Q: The target is a polymerase beta nucleotidyltransferase domain-containing protein from the Terrabacteria group, with this sequence: MNTPITDPIQARRALLEAELARYVELLREHYHPEQIILFGSLAEGKIHEWSDIDLLIVKDTDQRYLDRIREVLLLLHPRLGVDIVVYTPREFATMKESNLMVQEEIIAKGKVLYERS

The starting design is a 94-residue minibinder: PEPYIQALLDALEGLVDEETKRIIRRHMRKVVRVLAKGGSDALEKVDQIYQDTQADVQKHFEKIGLGDNSVLLNIVMQLVKAMIRHIIDWFASN

This is the structural model for those sequences.
Amino acid sequence: MNTPITDPIQARRALLEAELARYVELLREHYHPEQIILFGSLAEGKIHEWSDIDLLIVKDTDQRYLDRIREVLLLLHPRLGVDIVVYTPREFATMKESNLMVQEEIIAKGKVLYERS
Amino acid sequence: PEPYIQALLDALEGLVDEETKRIIRRHMRKVVRVLAKGGSDALEKVDQIYQDTQADVQKHFEKIGLGDNSVLLNIVMQLVKAMIRHIIDWFASN
Repeated sequence: MNTPITDPIQARRALLEAELARYVELLREHYHPEQIILFGSLAEGKIHEWSDIDLLIVKDTDQRYLDRIREVLLLLHPRLGVDIVVYTPREFATMKESNLMVQEEIIAKGKVLYERS
Repeated sequence: PEPYIQALLDALEGLVDEETKRIIRRHMRKVVRVLAKGGSDALEKVDQIYQDTQADVQKHFEKIGLGDNSVLLNIVMQLVKAMIRHIIDWFASN
């Protein structure tokens, strides 16, 4: 029996990985962030049928927070559920020191997908 | 938290019509009230408000001929989610 795409978890992983690759390329080419960090279930390898992509983006910008999210979403045109967080380098440095979610989910378990030199 | 709601409406400018913004504003004011009141079920109530917001926006999109635009709906709801997260963090810090 040929079943390479009939496993729902494997199908979800393939979809998530294809979308993630597309997002990273678009962000590098057009947004020019300082860092892109994957977190959440995909970063931990704990994929479920309903798993989403969770990205933290570090970008040096003067924009208000929701305007950053708007710009990224309009660039990516995501086709599935995503959670996008965009901090400036100063905000990220502060969050690393004071925010338990950032420490536990992003620093401890996250995967850096891109970092500018 | 009213500056957060206004920032969301500003971010939606040019993406959606005025009725969509009114739907979202009404629900986000409910989120603020639920979180301000607190209680052990506050986050469950916020999740329900989020789902209700999506349903109402989808219903309105269907009415105005945008029912098939799942990309736009997803963008709008991810902005709503991002703002709700900001408001929750604000109440947790204050």

Where do they meet?

A: The structures and outcomes here are all computed predictions, with no binding measurements behind them. The site is a helical stretch of the target bearing L66, I69, R70, L73 and L74, followed by a loop from H77 to G81 and a strand carrying V82 and D83.

The binder's fourth helix lays I75, Q78, L79, A82 and M83 against that helical stretch. Its V71 and N74 meet the loop, and its R85 forms a salt bridge with target D83. Nearer the binder's N terminus, the backbones of A11 and E13 hydrogen-bond to target R70, while L15 rests against target R70 and L74.

Q: What does A to Y at position 11 of the binder do?

A: The mutant comes out far behind in the prediction. The alanine, in the first helix, sits close enough to target R70 to bond through its backbone. A tyrosine ring may not fit there, though the mutant cannot be placed reliably enough to tell.

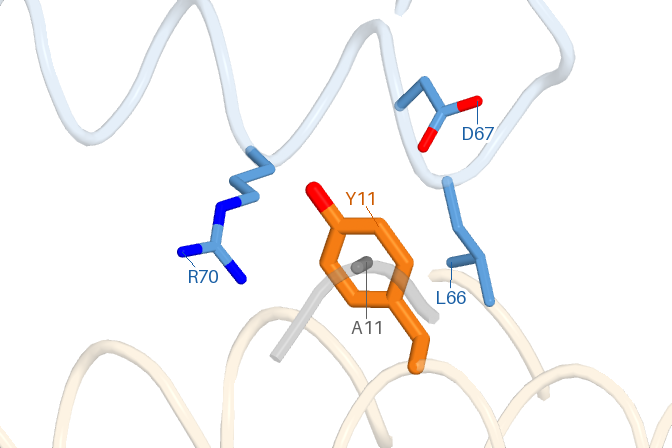
A to Y at position 11 is shown near target L66, D67 and R70, with the old side chain gray, the new one orange and target residues blue. The close-ups each come from a single predicted structure, whose polar contacts are dashed; the description keeps to bonds found in a majority of the models.

Q: How about A to E at position 11 with I to R at position 75?

A: That is a predicted loss, and the binding arrangement becomes uncertain. The pair puts charges where alanine approaches target R70 and isoleucine covers target L73. Burying either charge could be costly, but their effects cannot be separated.

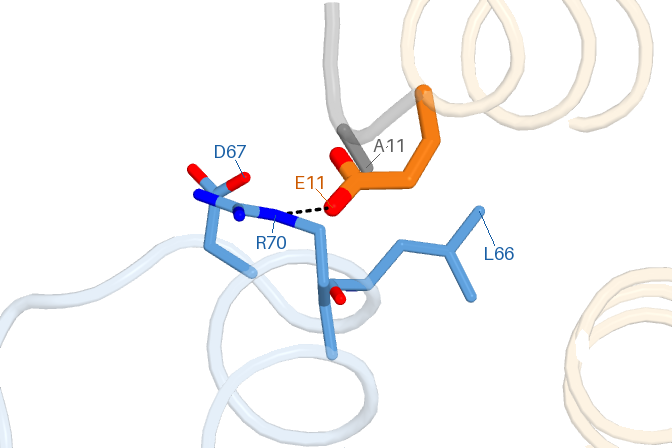
A to E at position 11 is shown with target L66, D67 and R70.

Q: And A to V at position 82?

A: Predicted binding is about the same, so the parent sequence, meaning the best design so far, is still the starting one. The larger side chain trades contact with target I69 for Y65 and L66, while binder R85 loses its salt bridge to target D83. These changes may offset each other.

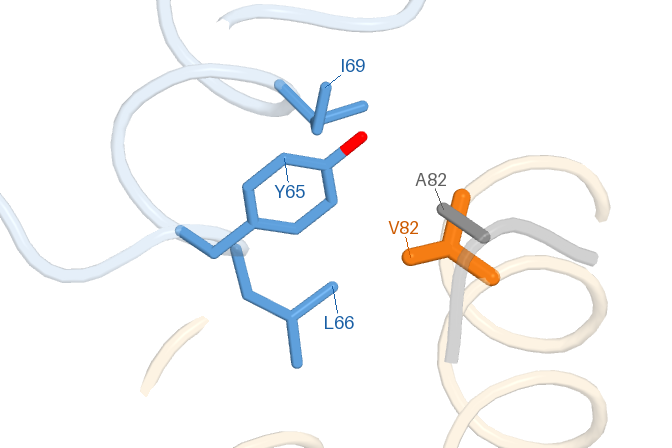
A to V at position 82 appears beside target Y65, L66 and I69.

Q: What happens with K to V at position 81?

A: The mutant is predicted to bind more weakly. The lysine only grazes target V82 and D83, and the mutant has no dependable placement, so contacts explain little. Valine's branched side chain generally suits helices poorly, which might matter here in the fourth helix.

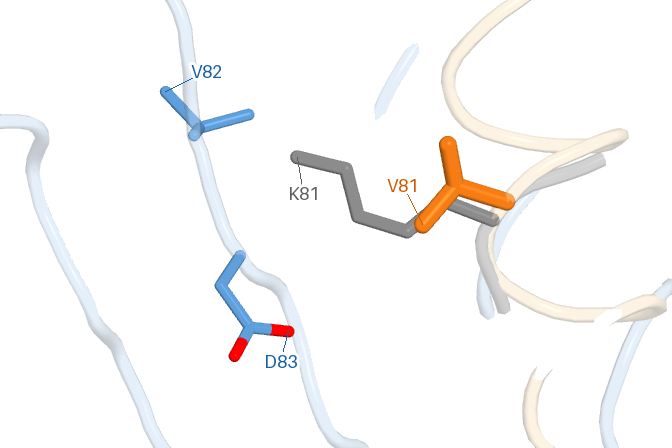
K to V at position 81 is shown with target V82 and D83.

Q: What about A to D at position 7 together with H to L at position 86?

A: This is a large predicted gain, and both edits enter the parent sequence. In the first helix, an alanine that just brushes target L66 becomes an aspartate forming a salt bridge with target R64. In the fourth, a histidine that scarcely reaches target Y65 becomes a leucine nestled against Y65 and L66, a good nonpolar match. Binder I75 also picks up target P78. This mutant alone cannot divide the credit between the edits.

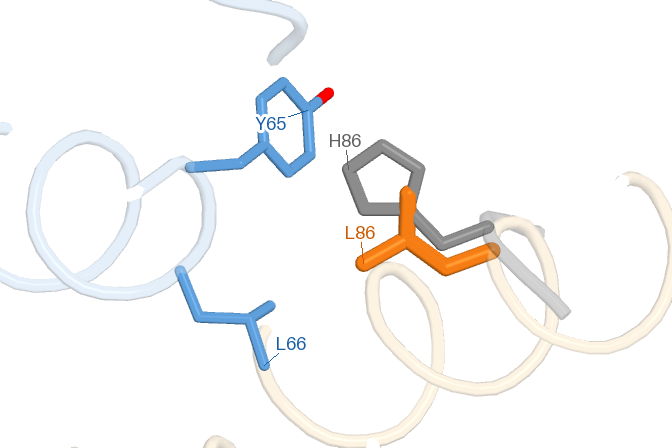
H to L at position 86 appears with target Y65 and L66.

Q: How does I to L at position 75 fare?

A: It is predicted to impair binding greatly. Leucine keeps target L73 but touches L74 in place of P78. Binder L8 gains target L66, while binder L15 loses target L74 and binder V71 loses target H77. Since the two side chains are the same size, shape seems to matter where the target's helix meets its loop.

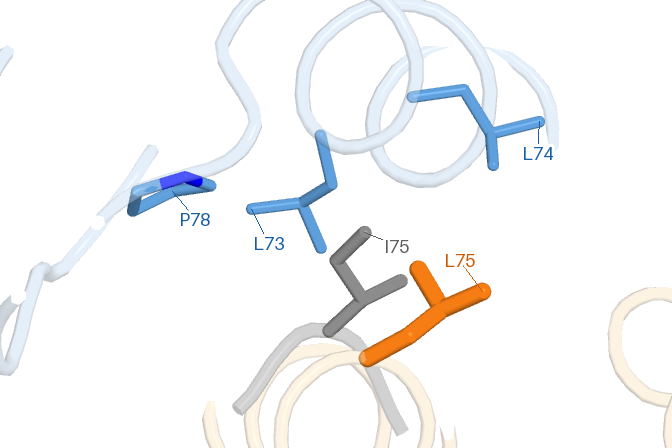
I to L at position 75 is shown among target L73, L74 and P78.

Q: And Q to Y at position 78 with R to N at position 85?

A: The pair brings a large predicted loss. Glutamine lies against target L73 and V82, whereas tyrosine reaches I69, L73, D83 and I84, hydrogen-bonding to D83 and the I84 backbone. However, asparagine at 85 gives up the salt bridge to target D83, binder N74 loses its bonds to the target loop, and binder I75 leaves target P78. The ring may push the helix out of position, though the missing charge could also be responsible.

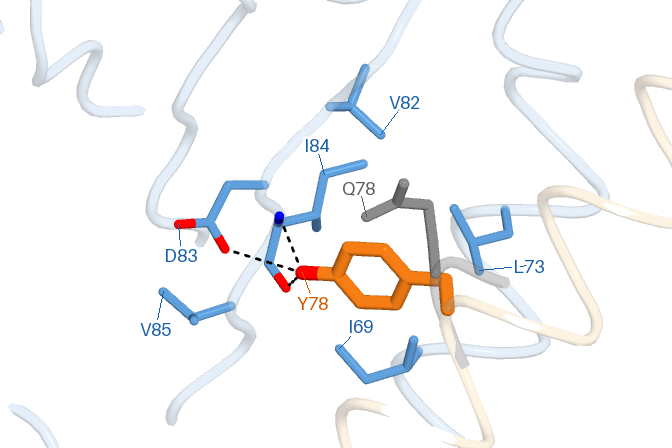
Q to Y at position 78 appears with target I69, L73 and V82 through V85.

Q: What about N to V at position 74 with Q to K at position 78?

A: This mutant comes out behind in the prediction. Lysine keeps glutamine's contacts, bonds to the target's V82 backbone and forms a salt bridge with target D83, as binder K81 now does too. But valine's side chain cannot make asparagine's hydrogen bonds to the backbone of target P78 and L80, and it hardly reaches P78, which binder I75 also loses. The looser hold on the loop plausibly outweighs the new charge pairs.

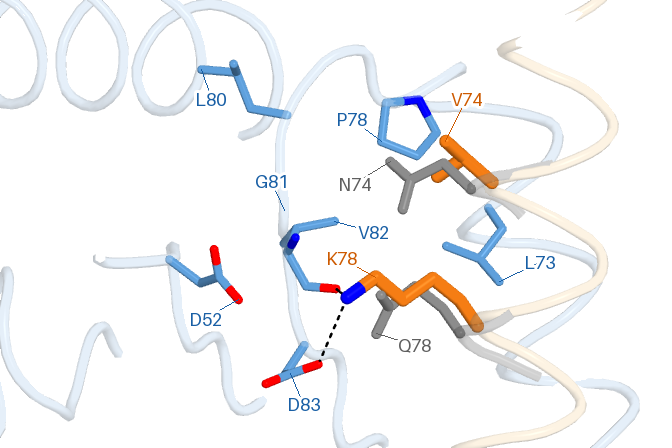
N to V at position 74 and Q to K at position 78 are shown with target residues including L73, P78, L80, V82 and D83.

Q: What does S to D at position 40 do?

A: It leaves the prediction essentially level and is not kept. Neither residue makes lasting contact with the target from this binder loop.

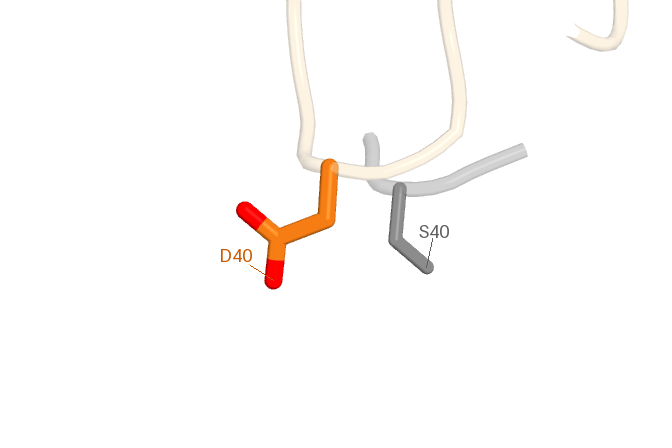
S to D at position 40 is shown with no target residue close enough to draw.

Q: And L to W at position 79?

A: The mutant is predicted to bind far more weakly. Leucine fits among target I69, R70 and L73, in the middle of the helical site. Tryptophan is probably too bulky for that space, though the mutant's position on the target is too uncertain to show it.

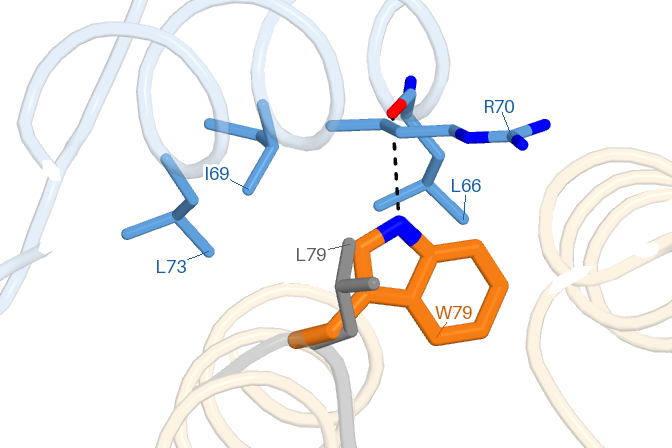
L to W at position 79 appears with target L66, I69, R70 and L73.

Q: How about M to A at position 83?

A: It is predicted to improve binding and joins the parent sequence. Both residues touch target L66, so the contacts do not explain the gain. Alanine favors helices and has no flexible chain to immobilize on binding, which may help.

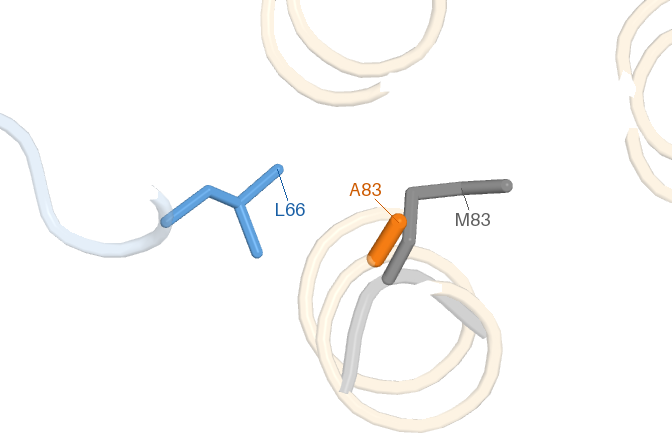
M to A at position 83 is shown beside target L66.

Q: What happens with Q to A at position 78?

A: It comes out ahead in the prediction and is carried forward. In the parent sequence, glutamine touches target L73 and V82 and bonds to the V82 backbone; alanine keeps only L73. Binder V71 now settles against target P78, and binder N74 against P78 and L80. Binder A83 loses target L66, and binder D7 lies less snugly against target R64 while keeping its salt bridge. A small residue at 78 may let the helix sit closer to the target loop.

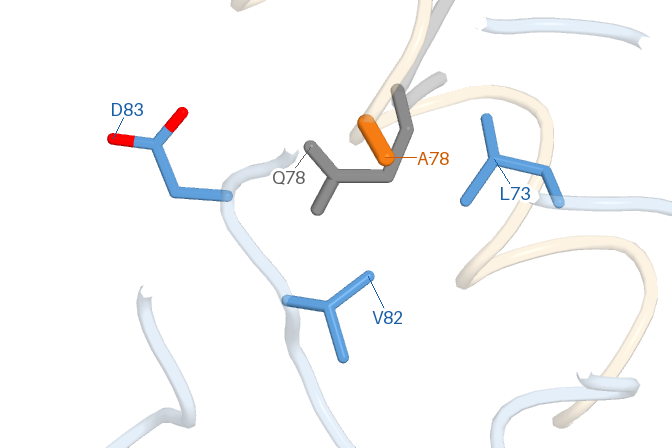
Q to A at position 78 appears with target L73, V82 and D83.

Q: What about E to Q at position 13?

A: Predicted binding hardly moves, and the parent sequence stays. This loop residue bonds to target R70 through its backbone, with or without the negative charge.

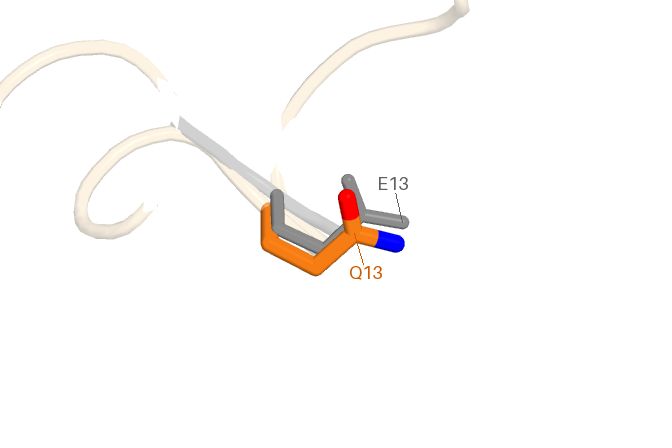
E to Q at position 13 is shown without any target residue in drawing range.

Q: And E to I at position 13?

A: That is a tie in the prediction, so glutamate remains. The backbone bond to target R70 survives even with a nonpolar residue, suggesting that the side chain contributes little.

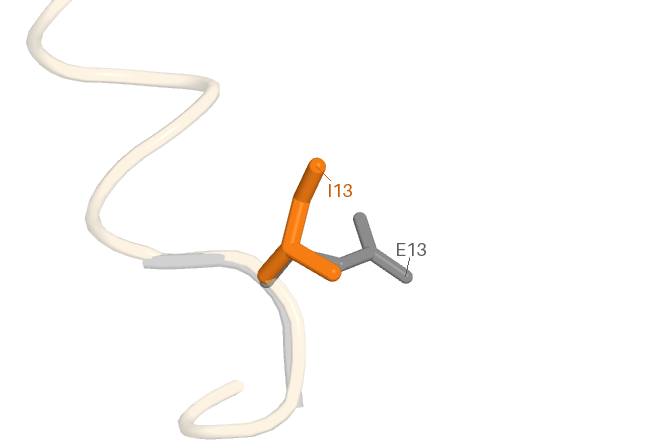
E to I at position 13 is shown with no target residue near enough to include.

Q: How does K to N at position 81 fare?

A: There is no clear predicted change, and lysine stays. Its contact with target D83 becomes a hydrogen bond from asparagine. Given the loss with valine in an earlier parent sequence, polarity may matter more here than charge or helix preference.

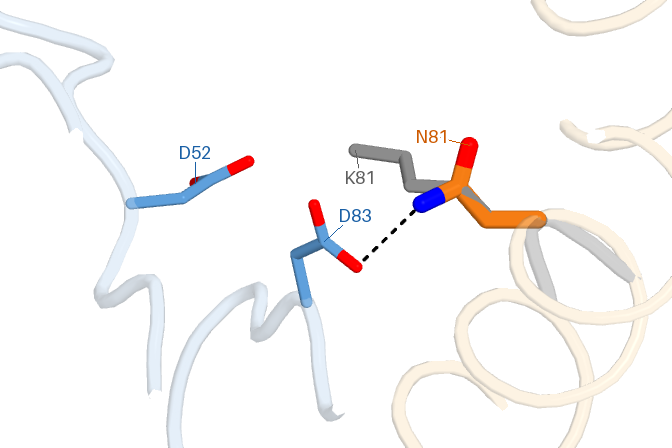
K to N at position 81 appears with target D52 and D83.

Q: What does D to Y at position 7 do?

A: The mutant is predicted to bind about as tightly and is not adopted. Tyrosine gives up the salt bridge to target R64, but lies against R64 and L66 and hydrogen-bonds to the backbone of target Y65, L66 and D67. These contacts appear to compensate.

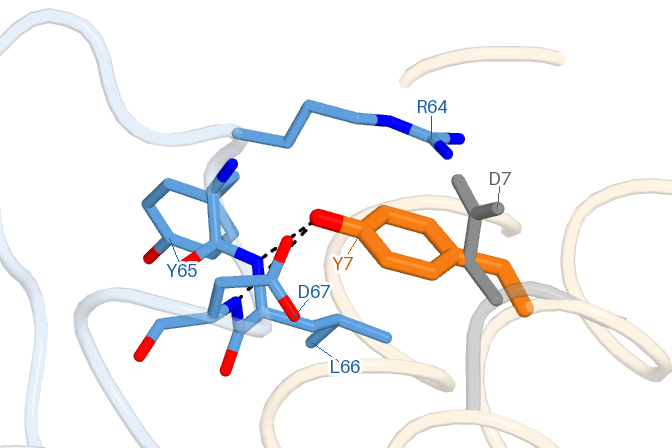
D to Y at position 7 is shown with target R64, Y65, L66 and D67.

Q: What about L to H at position 86?

A: Restoring the starting residue comes out about even in the prediction, and leucine is retained. Histidine keeps target Y65 but loses L66. This hints that position 7 supplies much of the earlier paired gain, although positions 78 and 83 also differ by now.

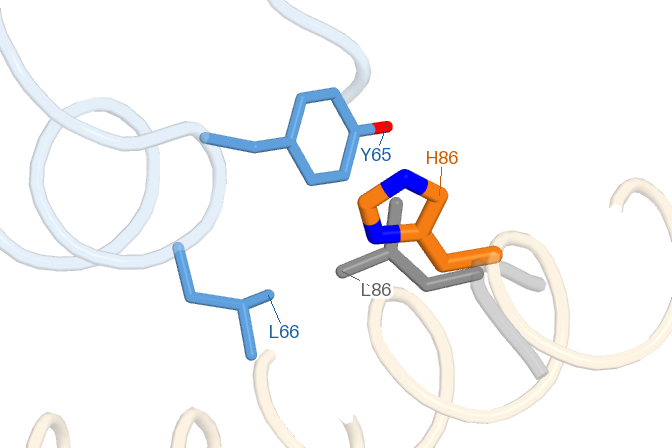
L to H at position 86 appears beside target Y65 and L66.

Q: And L to M at position 86?

A: The predicted effect is neutral, leaving the parent sequence unchanged. Methionine, also nonpolar, covers target Y65 and L66 as leucine does.

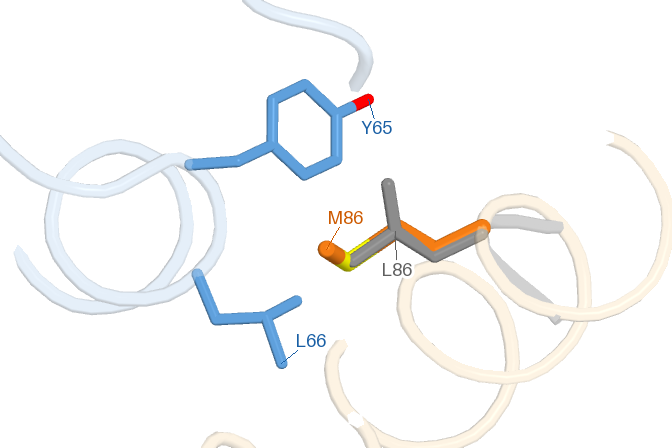
L to M at position 86 is shown with target Y65 and L66.

Q: Which design is best overall?

A: It combines A to D at position 7, Q to A at position 78, M to A at position 83 and H to L at position 86. It comes out far ahead of the start in the prediction, with a confidently modelled interface. Its sequence is: PEPYIQDLLDALEGLVDEETKRIIRRHMRKVVRVLAKGGSDALEKVDQIYQDTQADVQKHFEKIGLGDNSVLLNIVMALVKAAIRLIIDWFASN

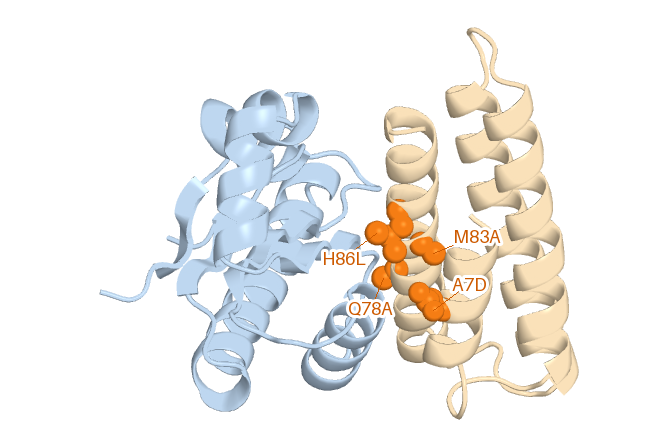
The whole final complex shows the target in pale blue and the binder in pale orange, with side chains that differ from the start as orange spheres.

Q: What does this target want from a binder?

A: The predictions favor a closely fitted nonpolar face on the fourth helix, with I75 against target L73 and P78, L79 among target I69, R70 and L73, and small alanines at 78 and 83. Binder V71 lines the target loop, position 82 accepts alanine or valine, and 86 accepts leucine, methionine or histidine.

Around that face, they favor polar anchors: binder N74 bonding to the target loop's backbone, R85 and a polar residue at 81 facing target D83, and aspartate or tyrosine at 7 reaching target R64. Binder positions 11 and 13 hold target R70 through their backbones, with alanine preferred at 11 and more freedom at 13.

The predictions argue against large rings at 11 or 79, leucine at 75 and valine at 81. Replacing N74 or R85 also looks risky, though that evidence comes only from paired edits. New contacts appear to be a poor trade when they cost the binder its hold on the target loop.